# Pairing a minibinder with a YdhG-like domain

An exposed β-strand beside a hydrophobic groove poses two chemical problems: a binder must satisfy backbone hydrogen-bonding groups while burying the neighbouring hydrocarbon. Such a site occurs on the YdhG-like domain-containing protein of *Jejuia pallidilutea*, approached here with a 64-residue minibinder. All structures and binding outcomes are computed by a model rather than measured.

Target sequence: MDKQRKPLSTKKPPIPSKDHKVIEDWMTNRIMPEIKPMIKEIDSLIHNSISNLNYAVKWGNAYYGTNELGWLIEVAAYDVSANIVFLNGADFEC

Starting binder: MKFIIKIDAKDEDASEKFKKLITKIALKIVEKFFSFSVSKEVKKKIKELVKNGYSKITIEILIN

Co-folded model of the target and the binder:
Amino acid sequence: MDKQRKPLSTKKPPIPSKDHKVIEDWMTNRIMPEIKPMIKEIDSLIHNSISNLNYAVKWGNAYYGTNELGWLIEVAAYDVSANIVFLNGADFEC
Amino acid sequence: MKFIIKIDAKDEDASEKFKKLITKIALKIVEKFFSFSVSKEVKKKIKELVKNGYSKITIEILIN
């Protein structure tokens, strides 16, 4: 079939949290010092722009979503770069 | 700080609510990290992609 990674079932979806601490811990513990300032700015822009966010960390990446629209934004942090991926509403799973 | 934008074409369909939201956020990110002249051109491209139904857009930002 393909490489589809659509775990829209109970298998491996990001588990949503209303607590921004999951992102704060990820920024503290999982990303390189050089990229931290940029990631903090991206995080601030996202959660100041969207109300009632759900947060998750999965596969080393940060996820931002809403109950209504699902997972909207993935942020990947690398040594000297950041990728911001706007997703088309992947479903939440518990 | 050095910026590279990669905008990937994805789905044909995106909800209007999703389009509105990603446009808002993407434009804010572009305004934050890019110069005025670069921001103007990049914002135009993002709006075109969203209008044409692309549902997955990647912005890559590099530091020096």
């Amino acid at each position: 079939m393909d490489k589809q990674r659509k775990p829209l079932s109970t298998k491996k979806p990001p588990i949503p949290s209303k607590d921004h601490k999951v992102i704060e811990d990820w920024m503290t513990n999982r990303i390189m010092p050089e990229i931290k300032p940029m990631i903090k700015e991206i995080d601030s822009l996202i959660h100041n722009s969207i109300s009632n966010l759900n947060y998750a960390v999965k596969w080393g990446n940060a996820y931002y979503g809403t109950n209504e629209l699902g997972w909207l934004i993935e942020v990947a942090a690398y040594d000297v770069s950041a990728n911001i991926v706007f997703l088309n509403g992947a479903d939440f799973e518990c | 700080m050095k910026f590279i934008i990669k905008i990937d074409a994805k789905d044909e369909d995106a909800s209007e609510k999703f389009k509105k939201l990603i446009t808002k956020i993407a434009l804010k990110i572009v305004e934050k990290f890019f110069s005025f002249s670069v921001s103007k051109e990049v914002k135009k491209k993002i709006k075109e992609l969203v209008k044409n139904g692309y549902s997955k857009i990647t912005i890559e930002i590099l530091i020096n």

The binder's second strand pairs with the target from V80 to F86, while its first helix covers target I50, L72, I73 and F86. Substitutions always refer to the binder. Each mutant is compared with the parent sequence, the best design so far, which is kept unless a replacement is stated.

## The ends of the helix

The first mutant, F18I/S55N, alters a phenylalanine touching target L72, L87 and N88 and a serine beside N88. Predicted binding is about the same. I18 shifts toward target L69 and L72 while N55 stays against N88, so the aromatic ring appears dispensable.

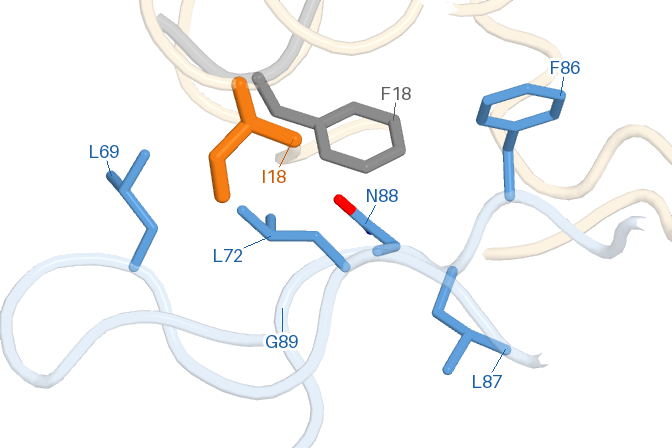
F18I near target L69, L72, L87 and N88, with the old side chain gray, the new one orange and target residues blue. Only one of the repeated predictions is pictured each time, with dashes for its possible hydrogen bonds; the text goes by what most predictions agree on, which may be fewer bonds.

D13N/F33R changes a loop aspartate with no stable partner and a phenylalanine resting on target M38, E41 and I42. Computed binding drops sharply. The model cannot place the binder reliably, plausibly because arginine brings charge onto methionine and isoleucine, although D13N is not tested separately.

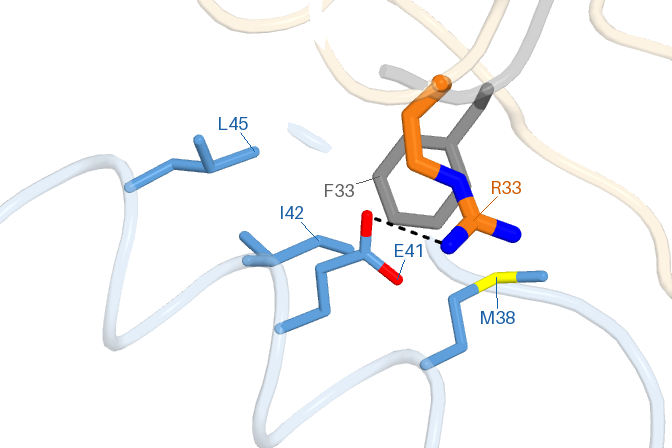
F33R beside target M38, E41 and I42.

## The paired strand

E60F/L62Q replaces a glutamate lying against target N83 and a leucine against S81. This mutant outperforms in silico and becomes the parent sequence. F60 meets target S81, and Q62 spans V80 and S81. Removing a negative charge may help, as may placing an amide on this partly polar surface.

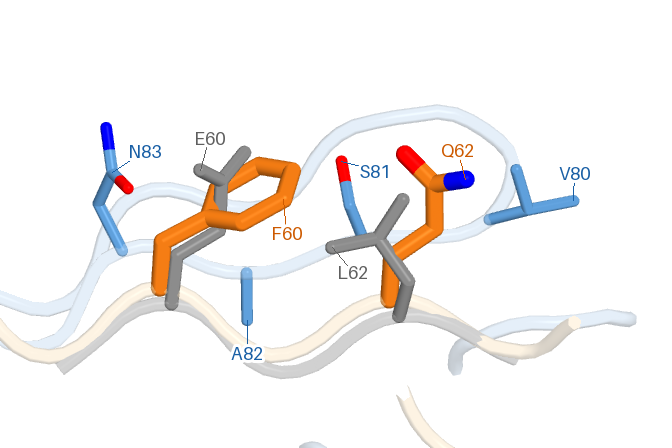
E60F/L62Q along target V80 to N83.

In I22L/F60H, the outgoing residues touch target F86 and S81, respectively. The ranking hardly moves. L22 still meets F86, and H60 hydrogen-bonds to target N83, suggesting that position 60 accepts either polar or nonpolar contact.

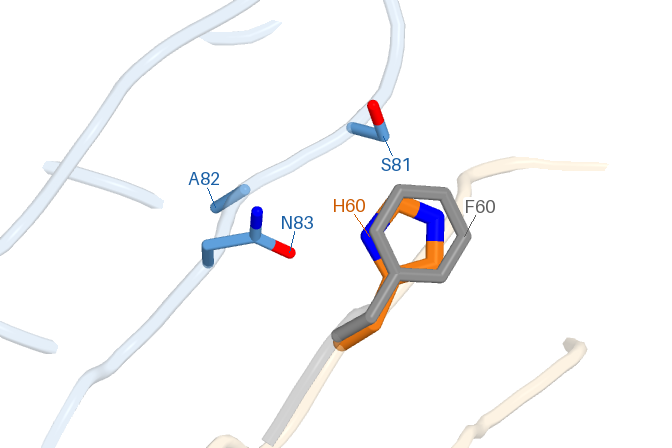
F60H beside target S81 and N83.

F3W/I57Y enlarges a residue touching target M38 and another whose backbone pairs with F86. By the model, binding is about as likely as before. W3 leaves M38, whereas Y57 keeps the pairing and adds side-chain contact with F86, so loss and gain may cancel.

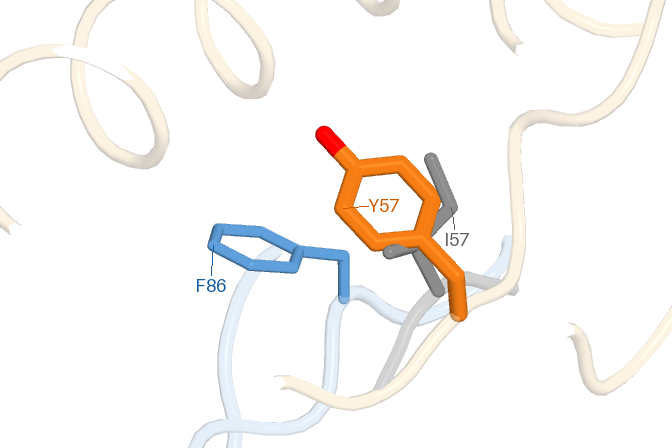
I57Y beside target F86.

T58H/I63V changes a threonine across target N83 and V85 and an isoleucine that covers I35 and M38 while pairing with V80. Predicted binding is weaker. H58 retains only V85, and V63 remains at V80 without reaching I35 or M38. Either loss of coverage could be responsible.

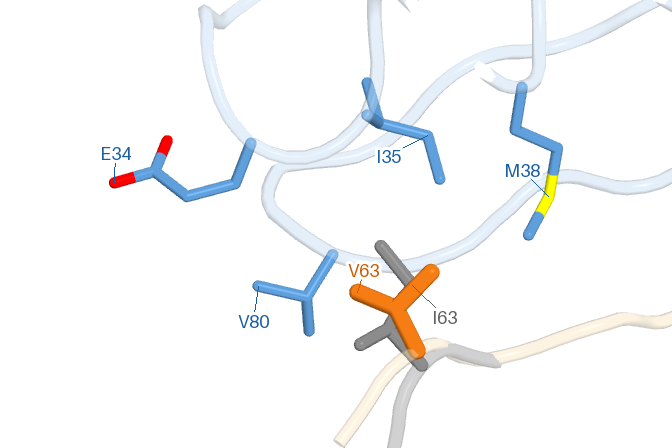
I63V near target I35, M38 and V80.

D13Y/I57V alters two residues that form backbone hydrogen bonds, to target N88 and F86 respectively. The mutant ranks lower. V57 stays paired, but Y13 leaves N88 for target R5, and binder K17 and K24 lose contacts with target L69 and S49. A small displacement of the helix could explain this.

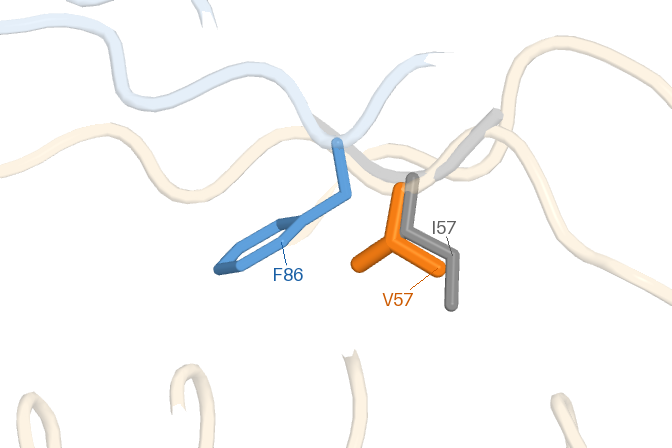
I57V beside target F86.

## The helix and its groove

F18I/I25V trims the phenylalanine on target L72, L87 and N88 and an isoleucine among S49, I50, I73 and F86. Computed binding goes up, and both substitutions are carried forward. I18 touches target L69 and L72, while V25 keeps I50, I73 and F86. Since F18I made little difference alongside S55N, a better fit of valine is the likelier cause, though it is not isolated.

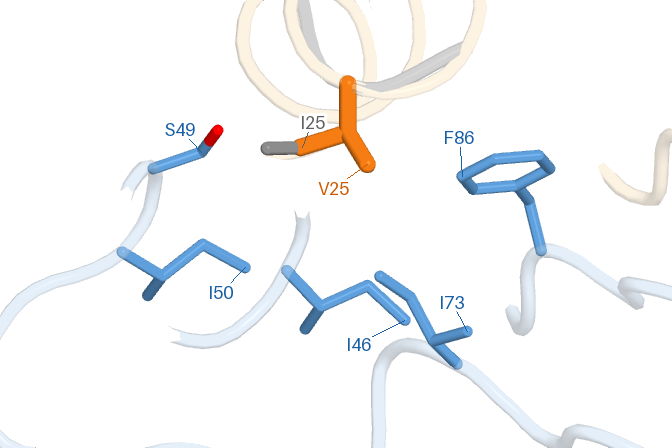
I25V among target S49, I50, I73 and F86.

I18K/Q62E introduces charges where the parent sequence touches target L69 and L72, and V80 and S81. It underperforms in silico. K18 keeps both leucines and hydrogen-bonds to the target backbone at L87 and N88, while E62 keeps its neighbours. The new bonds may not repay the cost of partly stripping water from charged groups.

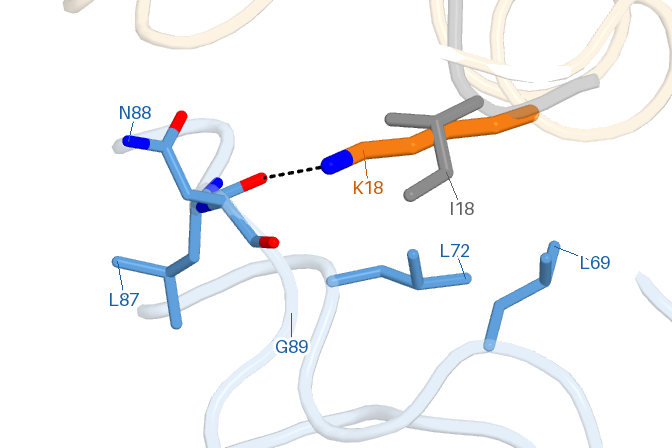
I18K near target L69, L72, L87 and N88.

F3Y/I18K combines the same lysine, replacing the isoleucine on target L69 and L72, with a change to the ring on M38. Binding is less likely, by the model. Y3 leaves M38, and K18 reaches target N88 without its hydrogen bonds. Both lysine mutants lose the contacts of binder D13 with target N88 and binder K17 with target L69, suggesting that K18 disturbs its neighbours.

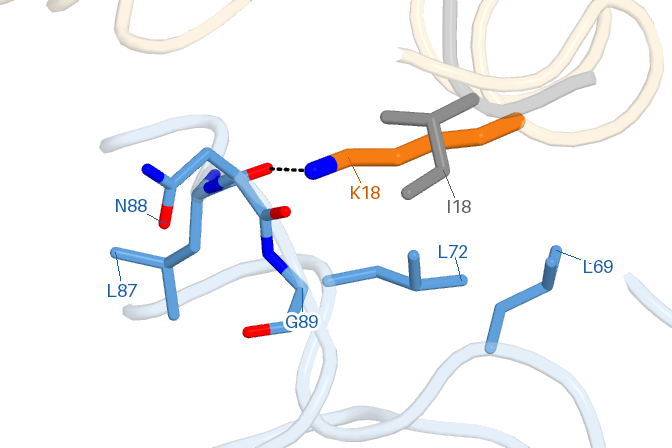
I18K with target L69, L72 and N88.

F3V/K28F replaces the ring on target M38 and a lysine hydrogen-bonded to S49. Predicted binding is much weaker. V3 has no lasting target contact, and F28 lies against S49 without bonding to it. Because losing M38 was tolerated with W3, suspicion falls on the missing hydrogen bond or on poorer packing within the binder.

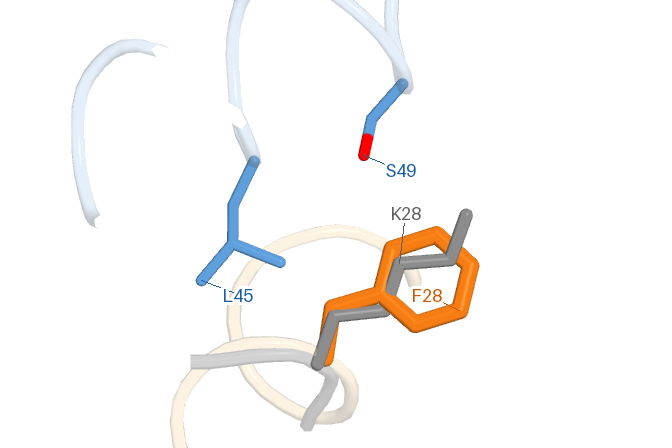
K28F beside target L45 and S49.

K28V/I59W changes that S49-bonded lysine together with an isoleucine that pairs with target I84 and touches I84 and F86. The mutant ranks far lower. V28 moves to target L45, while W59 keeps the same partners. The S49 bond is again absent, but the bulky indole could also crowd the interface.

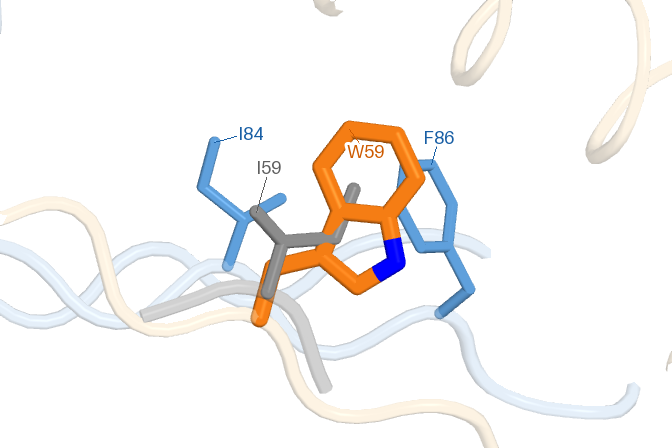
I59W against target I84 and F86.

V25A/F33H alters the valine on target I50, I73 and F86 and the phenylalanine on M38, E41 and I42. Computed binding falls steeply. No dependable arrangement of the complex emerges, perhaps because alanine leaves a cavity and histidine is too polar for its patch.

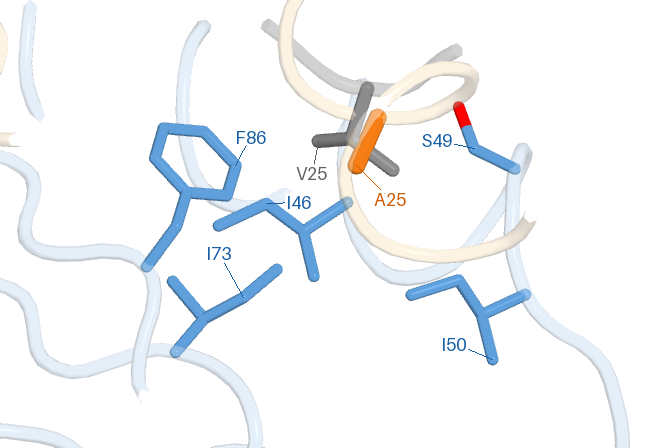
V25A among target I50, I73 and F86.

L21I/F60Q changes a leucine on target I50 and L72 and the phenylalanine on S81. The mutant ranks higher and becomes the parent sequence. I21 keeps the same partners, while Q60 both lies against target N83 and hydrogen-bonds to it. This amide pairing may help, but H60 also bonded to N83 without a gain, and the shape of I21 may contribute.

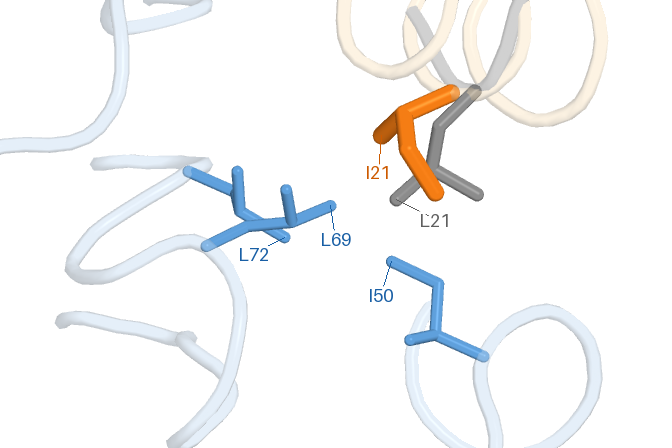
L21I beside target I50 and L72.

## Side chains along the sheet

Q60S/I63T shortens the glutamine on target N83 and the isoleucine covering I35 and V80. Computed binding goes down. S60 keeps the hydrogen bond but loses the packing, and T63 adds a bond to the V80 backbone but no longer reaches I35. Hydrogen bonds apparently do not replace the lost coverage.

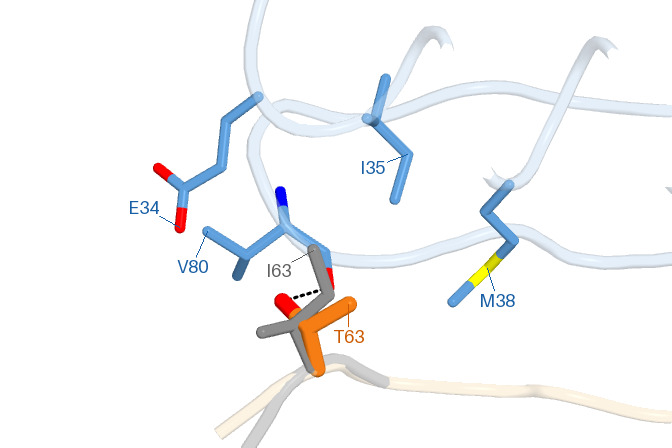
I63T near target I35 and V80.

I57M/Q62E replaces the isoleucine on target F86 and the glutamine on V80 and S81. Predicted binding weakens. M57 preserves its contacts, whereas E62 retains only S81. With glutamate now present in two lower-ranking mutants, its charge is a plausible liability.

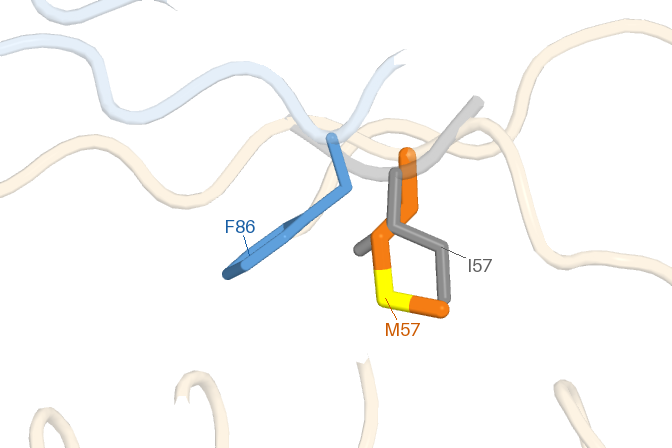
I57M beside target F86.

S35P/I61V changes a loop serine with no regular target contact and an isoleucine that touches target M38 and I84 and pairs with A82. The mutant underperforms in silico. P35 stays clear of the target, while V61 keeps M38 and the pairing but loses I84, probably for lack of length.

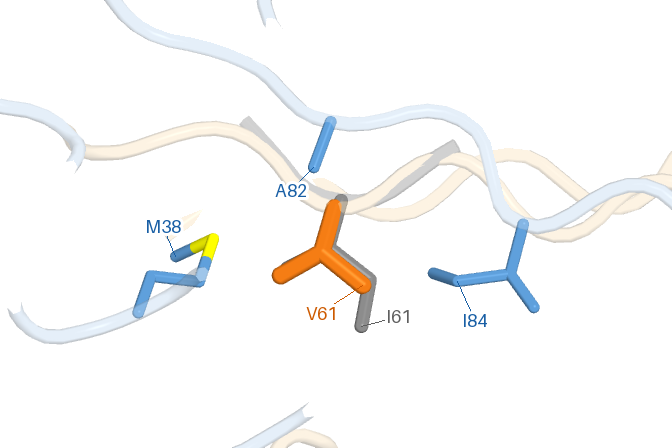
I61V near target M38, A82 and I84.

K56D/I61V shortens the same isoleucine on target M38 and I84 and reverses the charge of a lysine on V85. By the model, binding is far less likely. V61 again misses I84, and D56 trades side-chain contact with V85 for a backbone bond to target F86. The larger decline suggests an added cost from aspartate, which favors β-strands poorly.

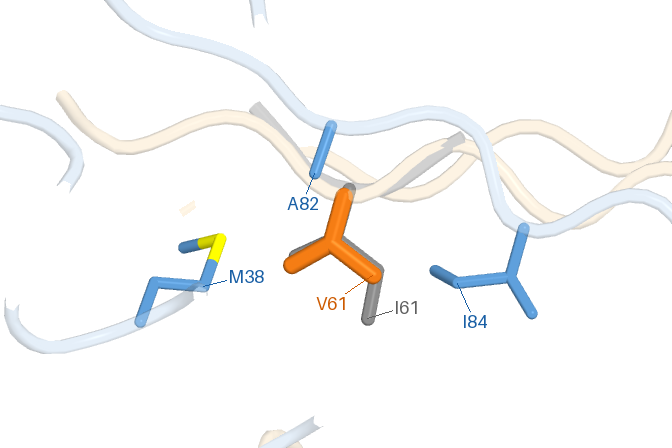
I61V with target M38, A82 and I84.

## The assembled interface

The best design carries F18I/L21I/I25V/E60Q/L62Q. It ranks far above the starting binder, and its interface is predicted with confidence.

Final binder: MKFIIKIDAKDEDASEKIKKIITKVALKIVEKFFSFSVSKEVKKKIKELVKNGYSKITIQIQIN

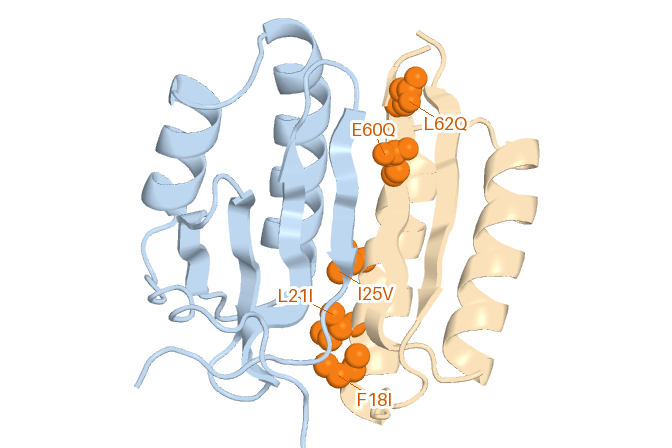
The final complex, with the target pale blue, the binder pale orange and side chains that differ from the start as orange spheres.

The predictions favor a binder whose positions 57, 59, 61 and 63 pair with the backbone of target F86, I84, A82 and V80. Isoleucine suits all four, with tyrosine tolerated at 57. Neutral glutamines at 60 and 62 suit target N83 and S81. On the helix, the model prefers branched aliphatic residues at 18, 21 and 25, with valine at 25 against target I50, I73 and F86. It also favors a lysine at 28 bonded to target S49 and a phenylalanine at 33 over M38 and I42, while binder K17 and K32 retain salt bridges with target E68 and E41.

Because substitutions are tested in pairs, individual assignments remain inferences. The predictions argue against lysine at 18, acids at 56 or 62, polar replacements at 33, hydrophobic replacements at 28, tryptophan at 59, alanine at 25 and shorter side chains at 61 or 63.